# Nanobody replacements against a Blautia barstar domain

The target is a barstar (barnase inhibitor) domain-containing protein from Blautia.

Target sequence, possibly one domain of the protein: MQEVYVNGEEFDKAEDVWEYLKEELGLEAGDVGGLYDALTELSDDTKITIDMSQVADDDLLDAMEHMVEVMEEAAGESDYLEVVCIE

Starting nanobody (VHH), numbered sequentially along the chain: QVQLVESGGGVVQPGRSLRLSCAASGSSVRIHVMGWYRQAPGKQRELVASIRSVRSATNYADSVKGRFTISRDNSKNTMYLQMNSLKPEDTAVYYCYAKGSSPGQDIFAPPDDYWGQGTQVTVSS

Predicted complex (target, then binder):
Amino acid sequence: MQEVYVNGEEFDKAEDVWEYLKEELGLEAGDVGGLYDALTELSDDTKITIDMSQVADDDLLDAMEHMVEVMEEAAGESDYLEVVCIE
Amino acid sequence: QVQLVESGGGVVQPGRSLRLSCAASGSSVRIHVMGWYRQAPGKQRELVASIRSVRSATNYADSVKGRFTISRDNSKNTMYLQMNSLKPEDTAVYYCYAKGSSPGQDIFAPPDDYWGQGTQVTVSS
């Protein structure tokens, strides 16, 4: 089982969060698929926790809320994915 | 995609109260922030109050702090502005505002802004 914890406080912008997710999930550098596609293609049990509780920046909050929506949709289509959101 | 419908405006005497409502409807857009802006004749539109879905964090203009309260009913996707101790300076058209993202939107694109048509609030003797 893969467990990924995303502490939003550690990031400045959404692109950095996406790069972190790719690295932690072991996605290839050349994977140009979107977040949804990458998550629905996972074959190992995976839990992603998105912690927004300490994020003050409105732009980053907007982006992370949008990412959570995409992740929740992917989790609805995948037996391997669980997404937890901390606000 | 999001339709914002305001209600509750009217004409009231100074010192009285009004409650504005804004119902958000539409499919597939996640609303990040809702709020109220107002515009008096000859003035720029200004933020009155906002509430973010994350933590229900509120923000108020200095001119309304302590008199106005913004709230949200999550079950109805409806936002309210309780306006107490109204003053003539509060006379304006009040606009419901929302900011949100659709599922197909690029995750790096800024969210979309949505505006209601406005409701008149007049505070007069």

Structures and outcomes here are computed rather than measured, with each effect on binding judged from how a prediction rates the interface.

## Trial 1: K99->E

Replacing K99 in the binder's CDR3 with glutamate makes the modelled interaction weaker. The lysine forms a salt bridge with target D62, whereas glutamate puts a negative charge beside that same aspartate. Turning attraction into repulsion probably outweighs a new contact between binder V54 and target L61. K99 stays.

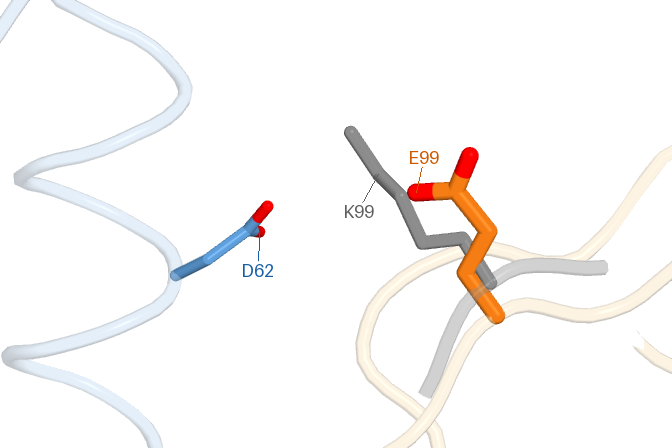
K99->E beside target D62, with the old side chain in gray, the new one in orange and the target in blue. In every panel, a dashed line is a polar contact in that particular model; the text counts only contacts that most of the models share.

## Trial 2: S101->T

With S101->T in CDR3, the modelled interaction gets stronger. Serine rests against target H66, and threonine keeps that contact while adding a hydrogen bond to target E69. Binder R30 also gains a salt bridge with target E65. A somewhat larger, neutral polar side chain may fit this helical surface better. The variant becomes the best design so far.

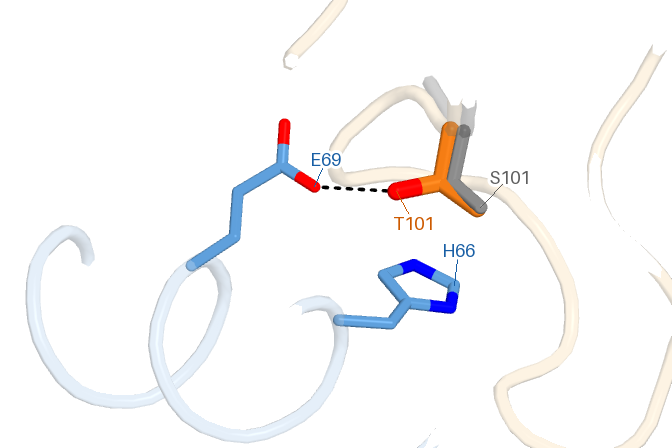
S101->T with target H66 and E69.

## Trial 3: F108->L

The CDR3 replacement F108->L strengthens the modelled interaction and is carried forward. Leucine touches target A14, E15 and W18, just as phenylalanine does. Next door, binder I107 gains contacts with target W18 and V70, so the smaller side chain may let the loop settle against this hydrophobic patch. The gain comes despite the loss of binder R30's salt bridge to target E65 and binder Q105's backbone hydrogen bond to target H66.

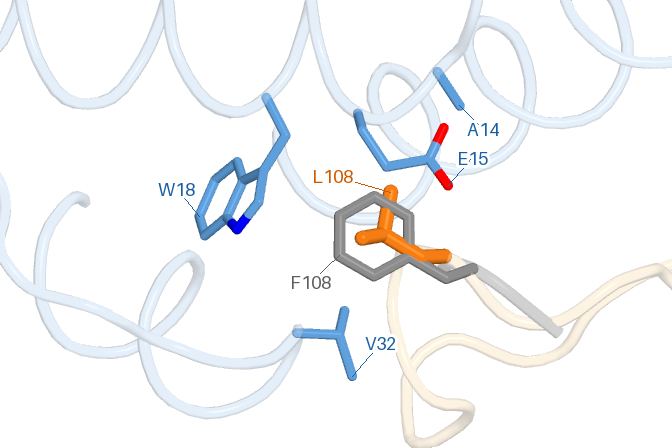
F108->L among target A14, E15, W18 and V32.

## Trial 4: H32->N

H32->N, in CDR1, leaves the modelled interaction much weaker. Histidine lies against target D62 and E65 and hydrogen bonds to D62, while asparagine retains only the E65 contact. The smaller amide seems unable to cover the surface that the ring spans. Binder Q105 regains its backbone hydrogen bond to target H66, but the replacement is dropped.

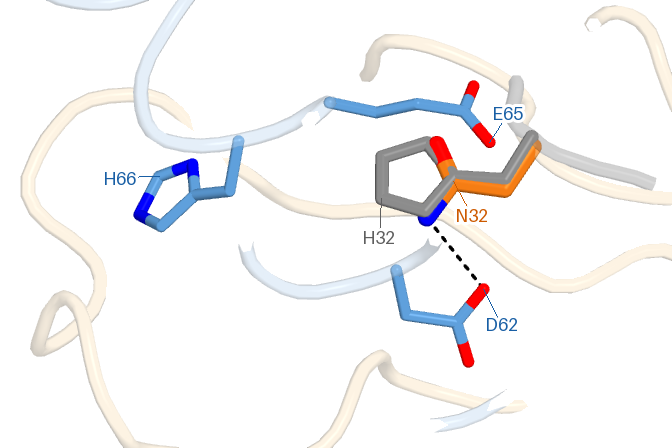
H32->N with target D62, E65 and H66.

## Trial 5: K99->R

After K99->R, the modelled interaction is about as strong as in the best design so far. Arginine makes a salt bridge with target D62, as lysine does. Taken with the glutamate result, this suggests that positive charge matters more here than the shape of the group carrying it. Lysine is retained.

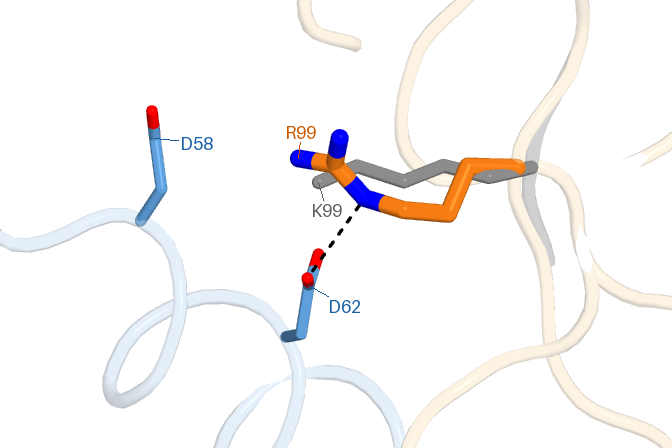
K99->R near target D58 and D62.

## Trial 6: V54->Y

Putting tyrosine in place of V54 in CDR2 weakens the modelled interaction. Valine nestles against target M52, E65 and E87. Tyrosine touches target M52, S53, E65 and C85 and hydrogen bonds to the target backbone at S53 and I86.

Nearby contacts shift as well. Binder H32 switches its hydrogen bond from target D62 to E69, and binder R52 and R55 lose their bonds to the target backbone at D58 and M52, respectively. The bulky ring may gain its contacts at its neighbours' expense, and V54 stays.

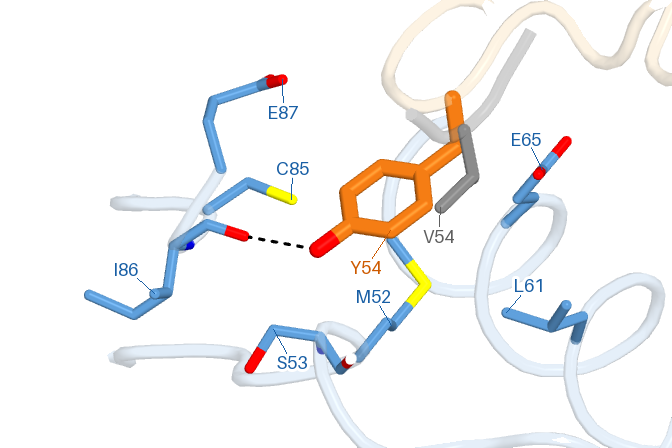
V54->Y among target M52, S53, L61, E65, C85, I86 and E87.

## Trial 7: V54->N

With V54->N, the modelled interaction becomes much weaker. Asparagine still touches target E65 and E87 and adds a hydrogen bond to E65, but gives up valine's contact with M52. Binder R55 loses its hold on target E87, and binder R52 its bond to the backbone of target D58. A compact nonpolar side chain appears to seat this loop better, so valine is kept.

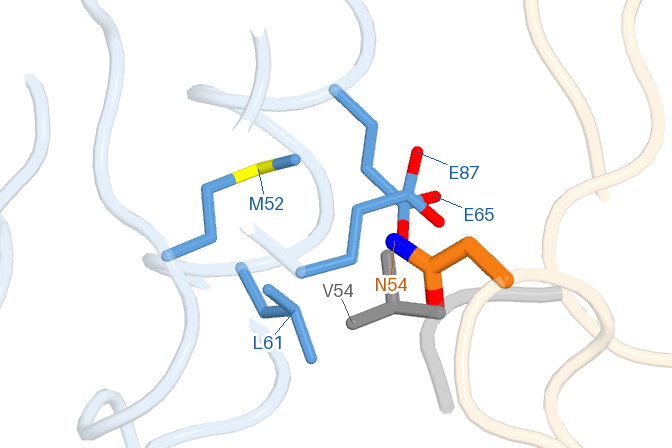
V54->N with target M52, L61, E65 and E87.

## Trial 8: R52->K

The CDR2 replacement R52->K greatly weakens the modelled interaction. Arginine forms salt bridges with target D58, D62 and E65, hydrogen bonds to the D58 backbone and leans on L61. The lysine variant cannot be placed reliably, so its contacts are unknown. Since the charge is unchanged, arginine's reach and broad guanidinium group are probably what suit this acidic cluster. R52 remains.

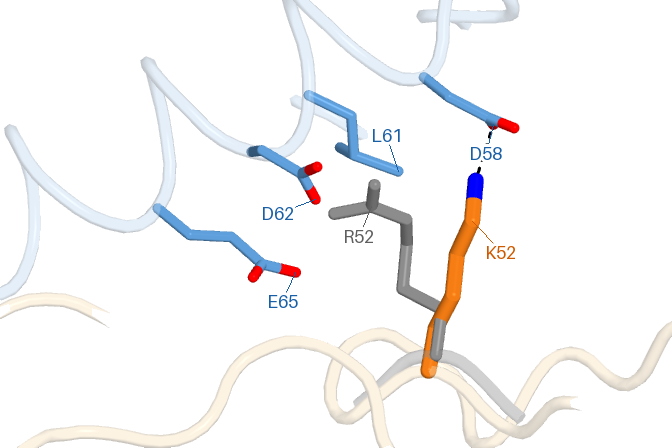
R52->K with target D58, L61, D62 and E65.

## Trial 9: T101->N

T101->N in CDR3 makes the modelled interaction stronger. Asparagine stays against target H66 but lacks threonine's hydrogen bond to target E69, which now bonds to binder H32. The backbones of binder Q105 and D106 gain hydrogen bonds to H66, while that of binder S102 loses its own. Binder P103 no longer rests on E69, nor Q105 on H66.

The benefit may come from this rearrangement, and a direct bond from position 101 to E69 is evidently dispensable. The best design so far now carries N101 and L108.

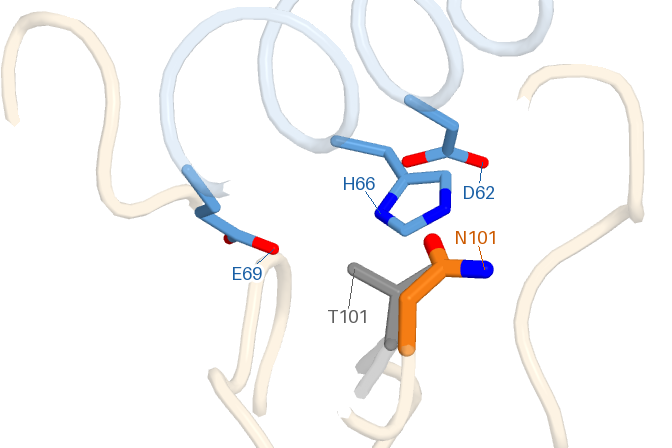
T101->N near target D62, H66 and E69.

## Trial 10: Q105->L

When Q105 in CDR3 becomes leucine, the modelled interaction gets much weaker. The backbone hydrogen bond to target H66 disappears, and leucine touches target Y36 instead. Binder R30 gains contacts with target E65 and V68, but binder H32 loses target H66 and E69, and binder R52 loses its bond to the backbone of target D58. The hydrophobic side chain may draw the loop into a less favorable position. Q105 is kept.

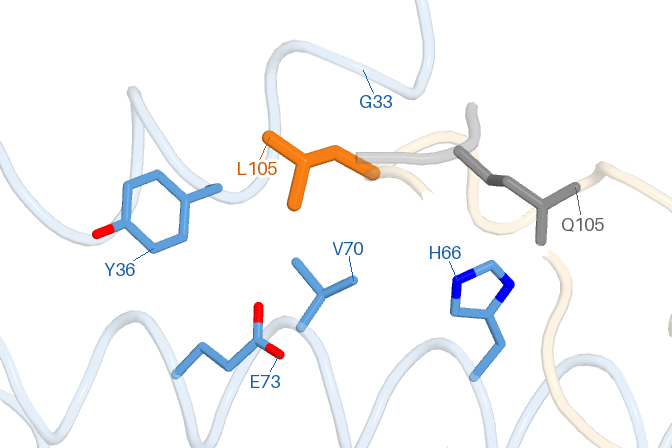
Q105->L with target G33, Y36, H66, V70 and E73.

## Trial 11: R52->K

Tried on the design carrying N101, R52->K again makes the modelled interaction much weaker. Arginine engages target D58, L61, D62 and E65 as before, and the lysine variant yields no trustworthy arrangement to compare. The repeat supports the inference that charge alone is insufficient here, and arginine stays.

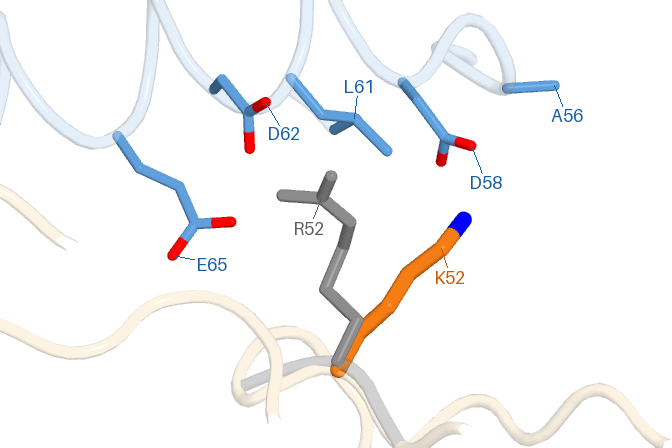
R52->K laid onto the earlier design's pose, with target A56, D58, L61, D62 and E65.

## Trial 12: H32->Y

Tyrosine in place of binder H32 gives a much weaker modelled interaction. In the best design so far, histidine fits against target D62, E65 and H66 and hydrogen bonds to E69. The larger ring may crowd this site, although the variant's placement is too uncertain for its contacts to explain the result. The replacement is discarded.

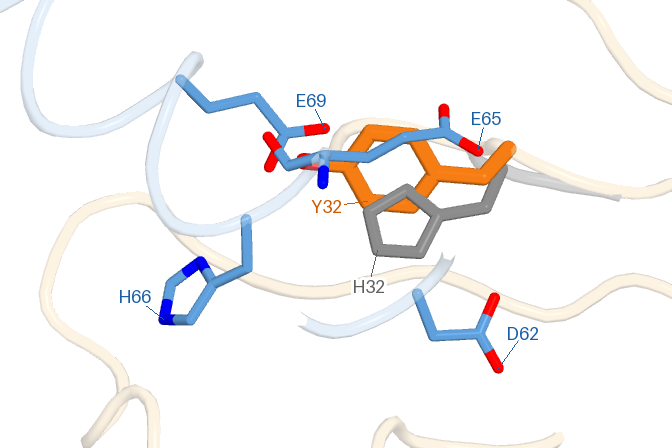
H32->Y laid onto the earlier design's pose, with target D62, E65, H66 and E69.

## Trial 13: H32->N

H32->N, now alongside N101, weakens the modelled interaction. Asparagine again touches only target E65, giving up histidine's contacts with D62 and H66 and its hydrogen bond to E69. Binder Q105 also loses its backbone bond to target H66. Polarity alone does not seem to substitute for the ring, so H32 is retained.

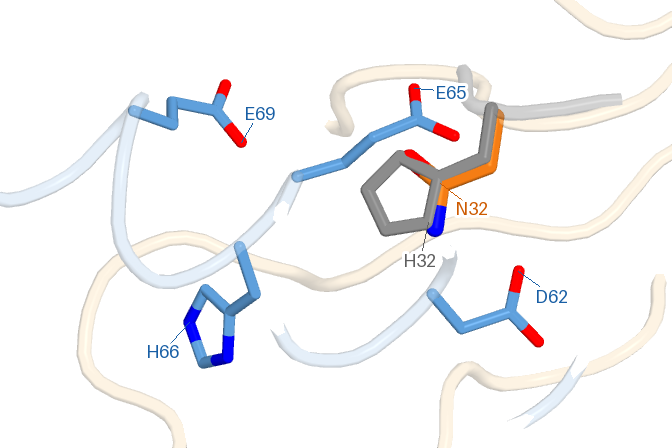
H32->N beside target D62, E65, H66 and E69.

## Trial 14: K99->G

With K99->G, the modelled interaction weakens sharply. Lysine lies against target D62 and pairs with its charge, whereas glycine makes no lasting contact with the target. Binder Q105 and D106 lose their backbone bonds to target H66, though binder I107 gains one, and binder R52 loses its bond to the backbone of target D58. The missing charge and a more flexible loop may both contribute. K99 stays.

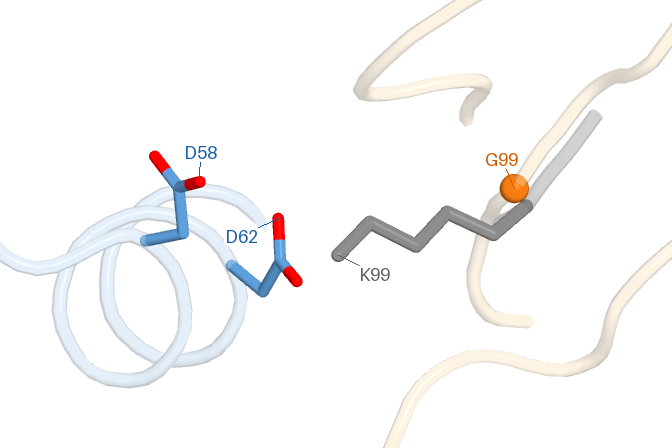
K99->G near target D58 and D62.

## Trial 15: N101->D

Changing binder N101 to aspartate makes the modelled interaction much weaker. Aspartate keeps the contact with target H66, adds a hydrogen bond to it and reaches target V32. However, binder R30 loses its salt bridge with target E72, and binder H32 loses target H66 and E69. As the side chains are similar in size, the likely cause is a negative charge unsettling the binder on an acidic helix. N101 is kept.

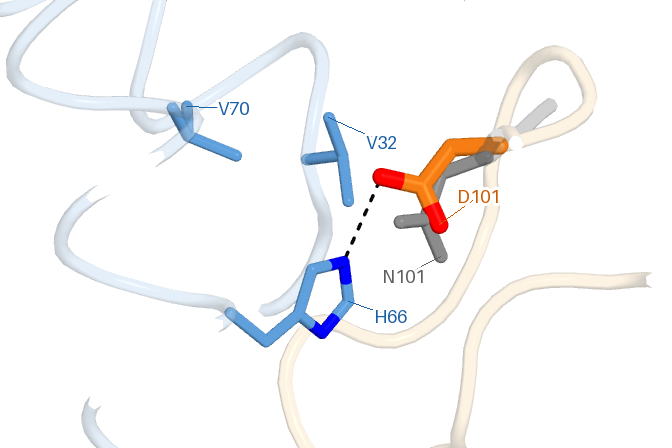
N101->D with the old binder laid onto the new pose, showing target V32, H66 and V70.

## Trial 16: H32->V

Under H32->V, the modelled interaction is far weaker. Valine touches target E65 but not D62 or H66, and its side chain cannot hydrogen bond to E69. Binder Q105 gains a contact with target H66, while binder D106 loses its backbone bond there and binder I107 parts from target V70. Histidine remains, apparently offering a mix of size and polarity that the alternatives tried lack.

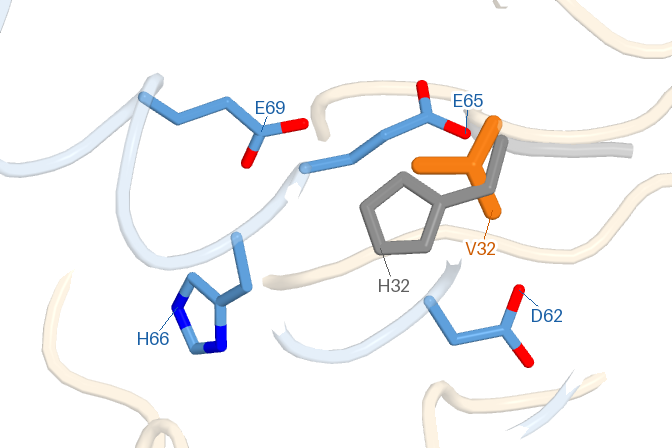
H32->V with target D62, E65, H66 and E69.

## Trial 17: I107->V

The CDR3 replacement I107->V leaves the modelled interaction essentially unchanged. Isoleucine sits against target W18, L35, M67 and V70, and the shorter valine reaches all but V70. The remaining hydrophobic contacts appear to be enough. With no clear gain, the best design so far keeps I107.

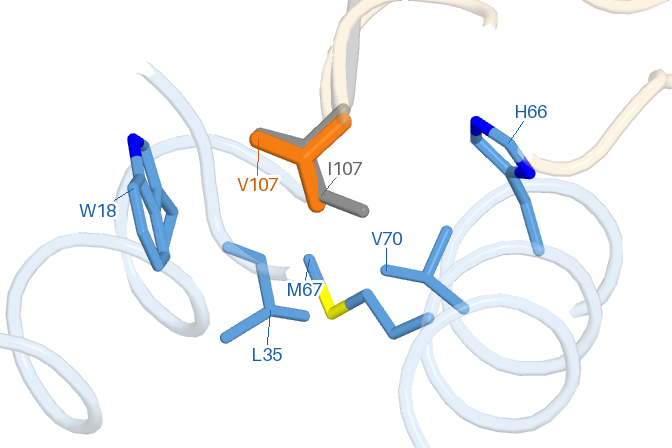
I107->V among target W18, L35, H66, M67 and V70.

## The overall best design

The best design comes from trial 9 and differs from the start by S101->N + F108->L, with position 101 passing through threonine on the way. Its modelled interaction is much stronger than that of the starting nanobody, and its interface is predicted with confidence.

Final sequence: QVQLVESGGGVVQPGRSLRLSCAASGSSVRIHVMGWYRQAPGKQRELVASIRSVRSATNYADSVKGRFTISRDNSKNTMYLQMNSLKPEDTAVYYCYAKGNSPGQDILAPPDDYWGQGTQVTVSS

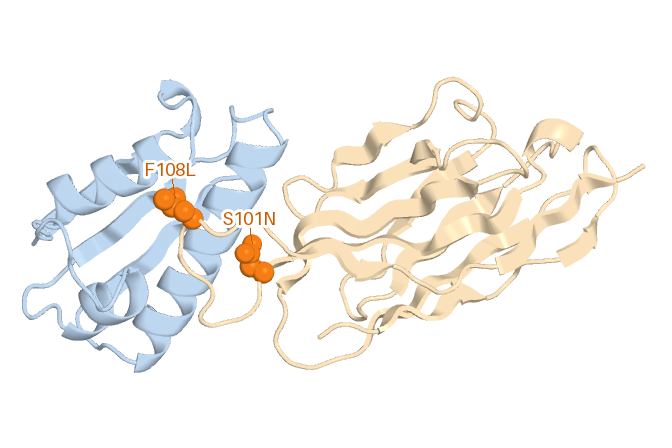
The final complex, with the target in pale blue, the binder in pale orange and the side chains changed by S101->N + F108->L as orange spheres.

## What this target wants from a binder

The predictions favor positive side chains facing the target's acidic helical surface. Binder position 52 calls specifically for arginine, which spans target D58, D62 and E65, while position 99 accepts lysine or arginine opposite D62. In the final model, binder R30 pairs with target E72 and binder R55 hydrogen bonds to the target backbone at M52, V55 and E87, though no trial tests either arginine.

Around target H66 and E69, the favored binder residues are histidine at 32, a neutral polar residue at 101, with asparagine the best of those tried, and glutamine at 105. With these in place, the CDR3 backbone hydrogen bonds to H66. Elsewhere, modest aliphatic side chains are preferred: valine at binder 54 against target M52, isoleucine or valine at 107 against target W18, L35 and M67, and leucine over phenylalanine at 108 beside target A14, E15 and W18.

The predictions disfavor negative charge at binder 99 or 101, glycine at 99, lysine at 52, leucine at 105, tyrosine or asparagine at 54, and asparagine, tyrosine or valine at 32. Several of these add local contacts while others are lost nearby, so a replacement is best judged by its modelled effect on the whole interface.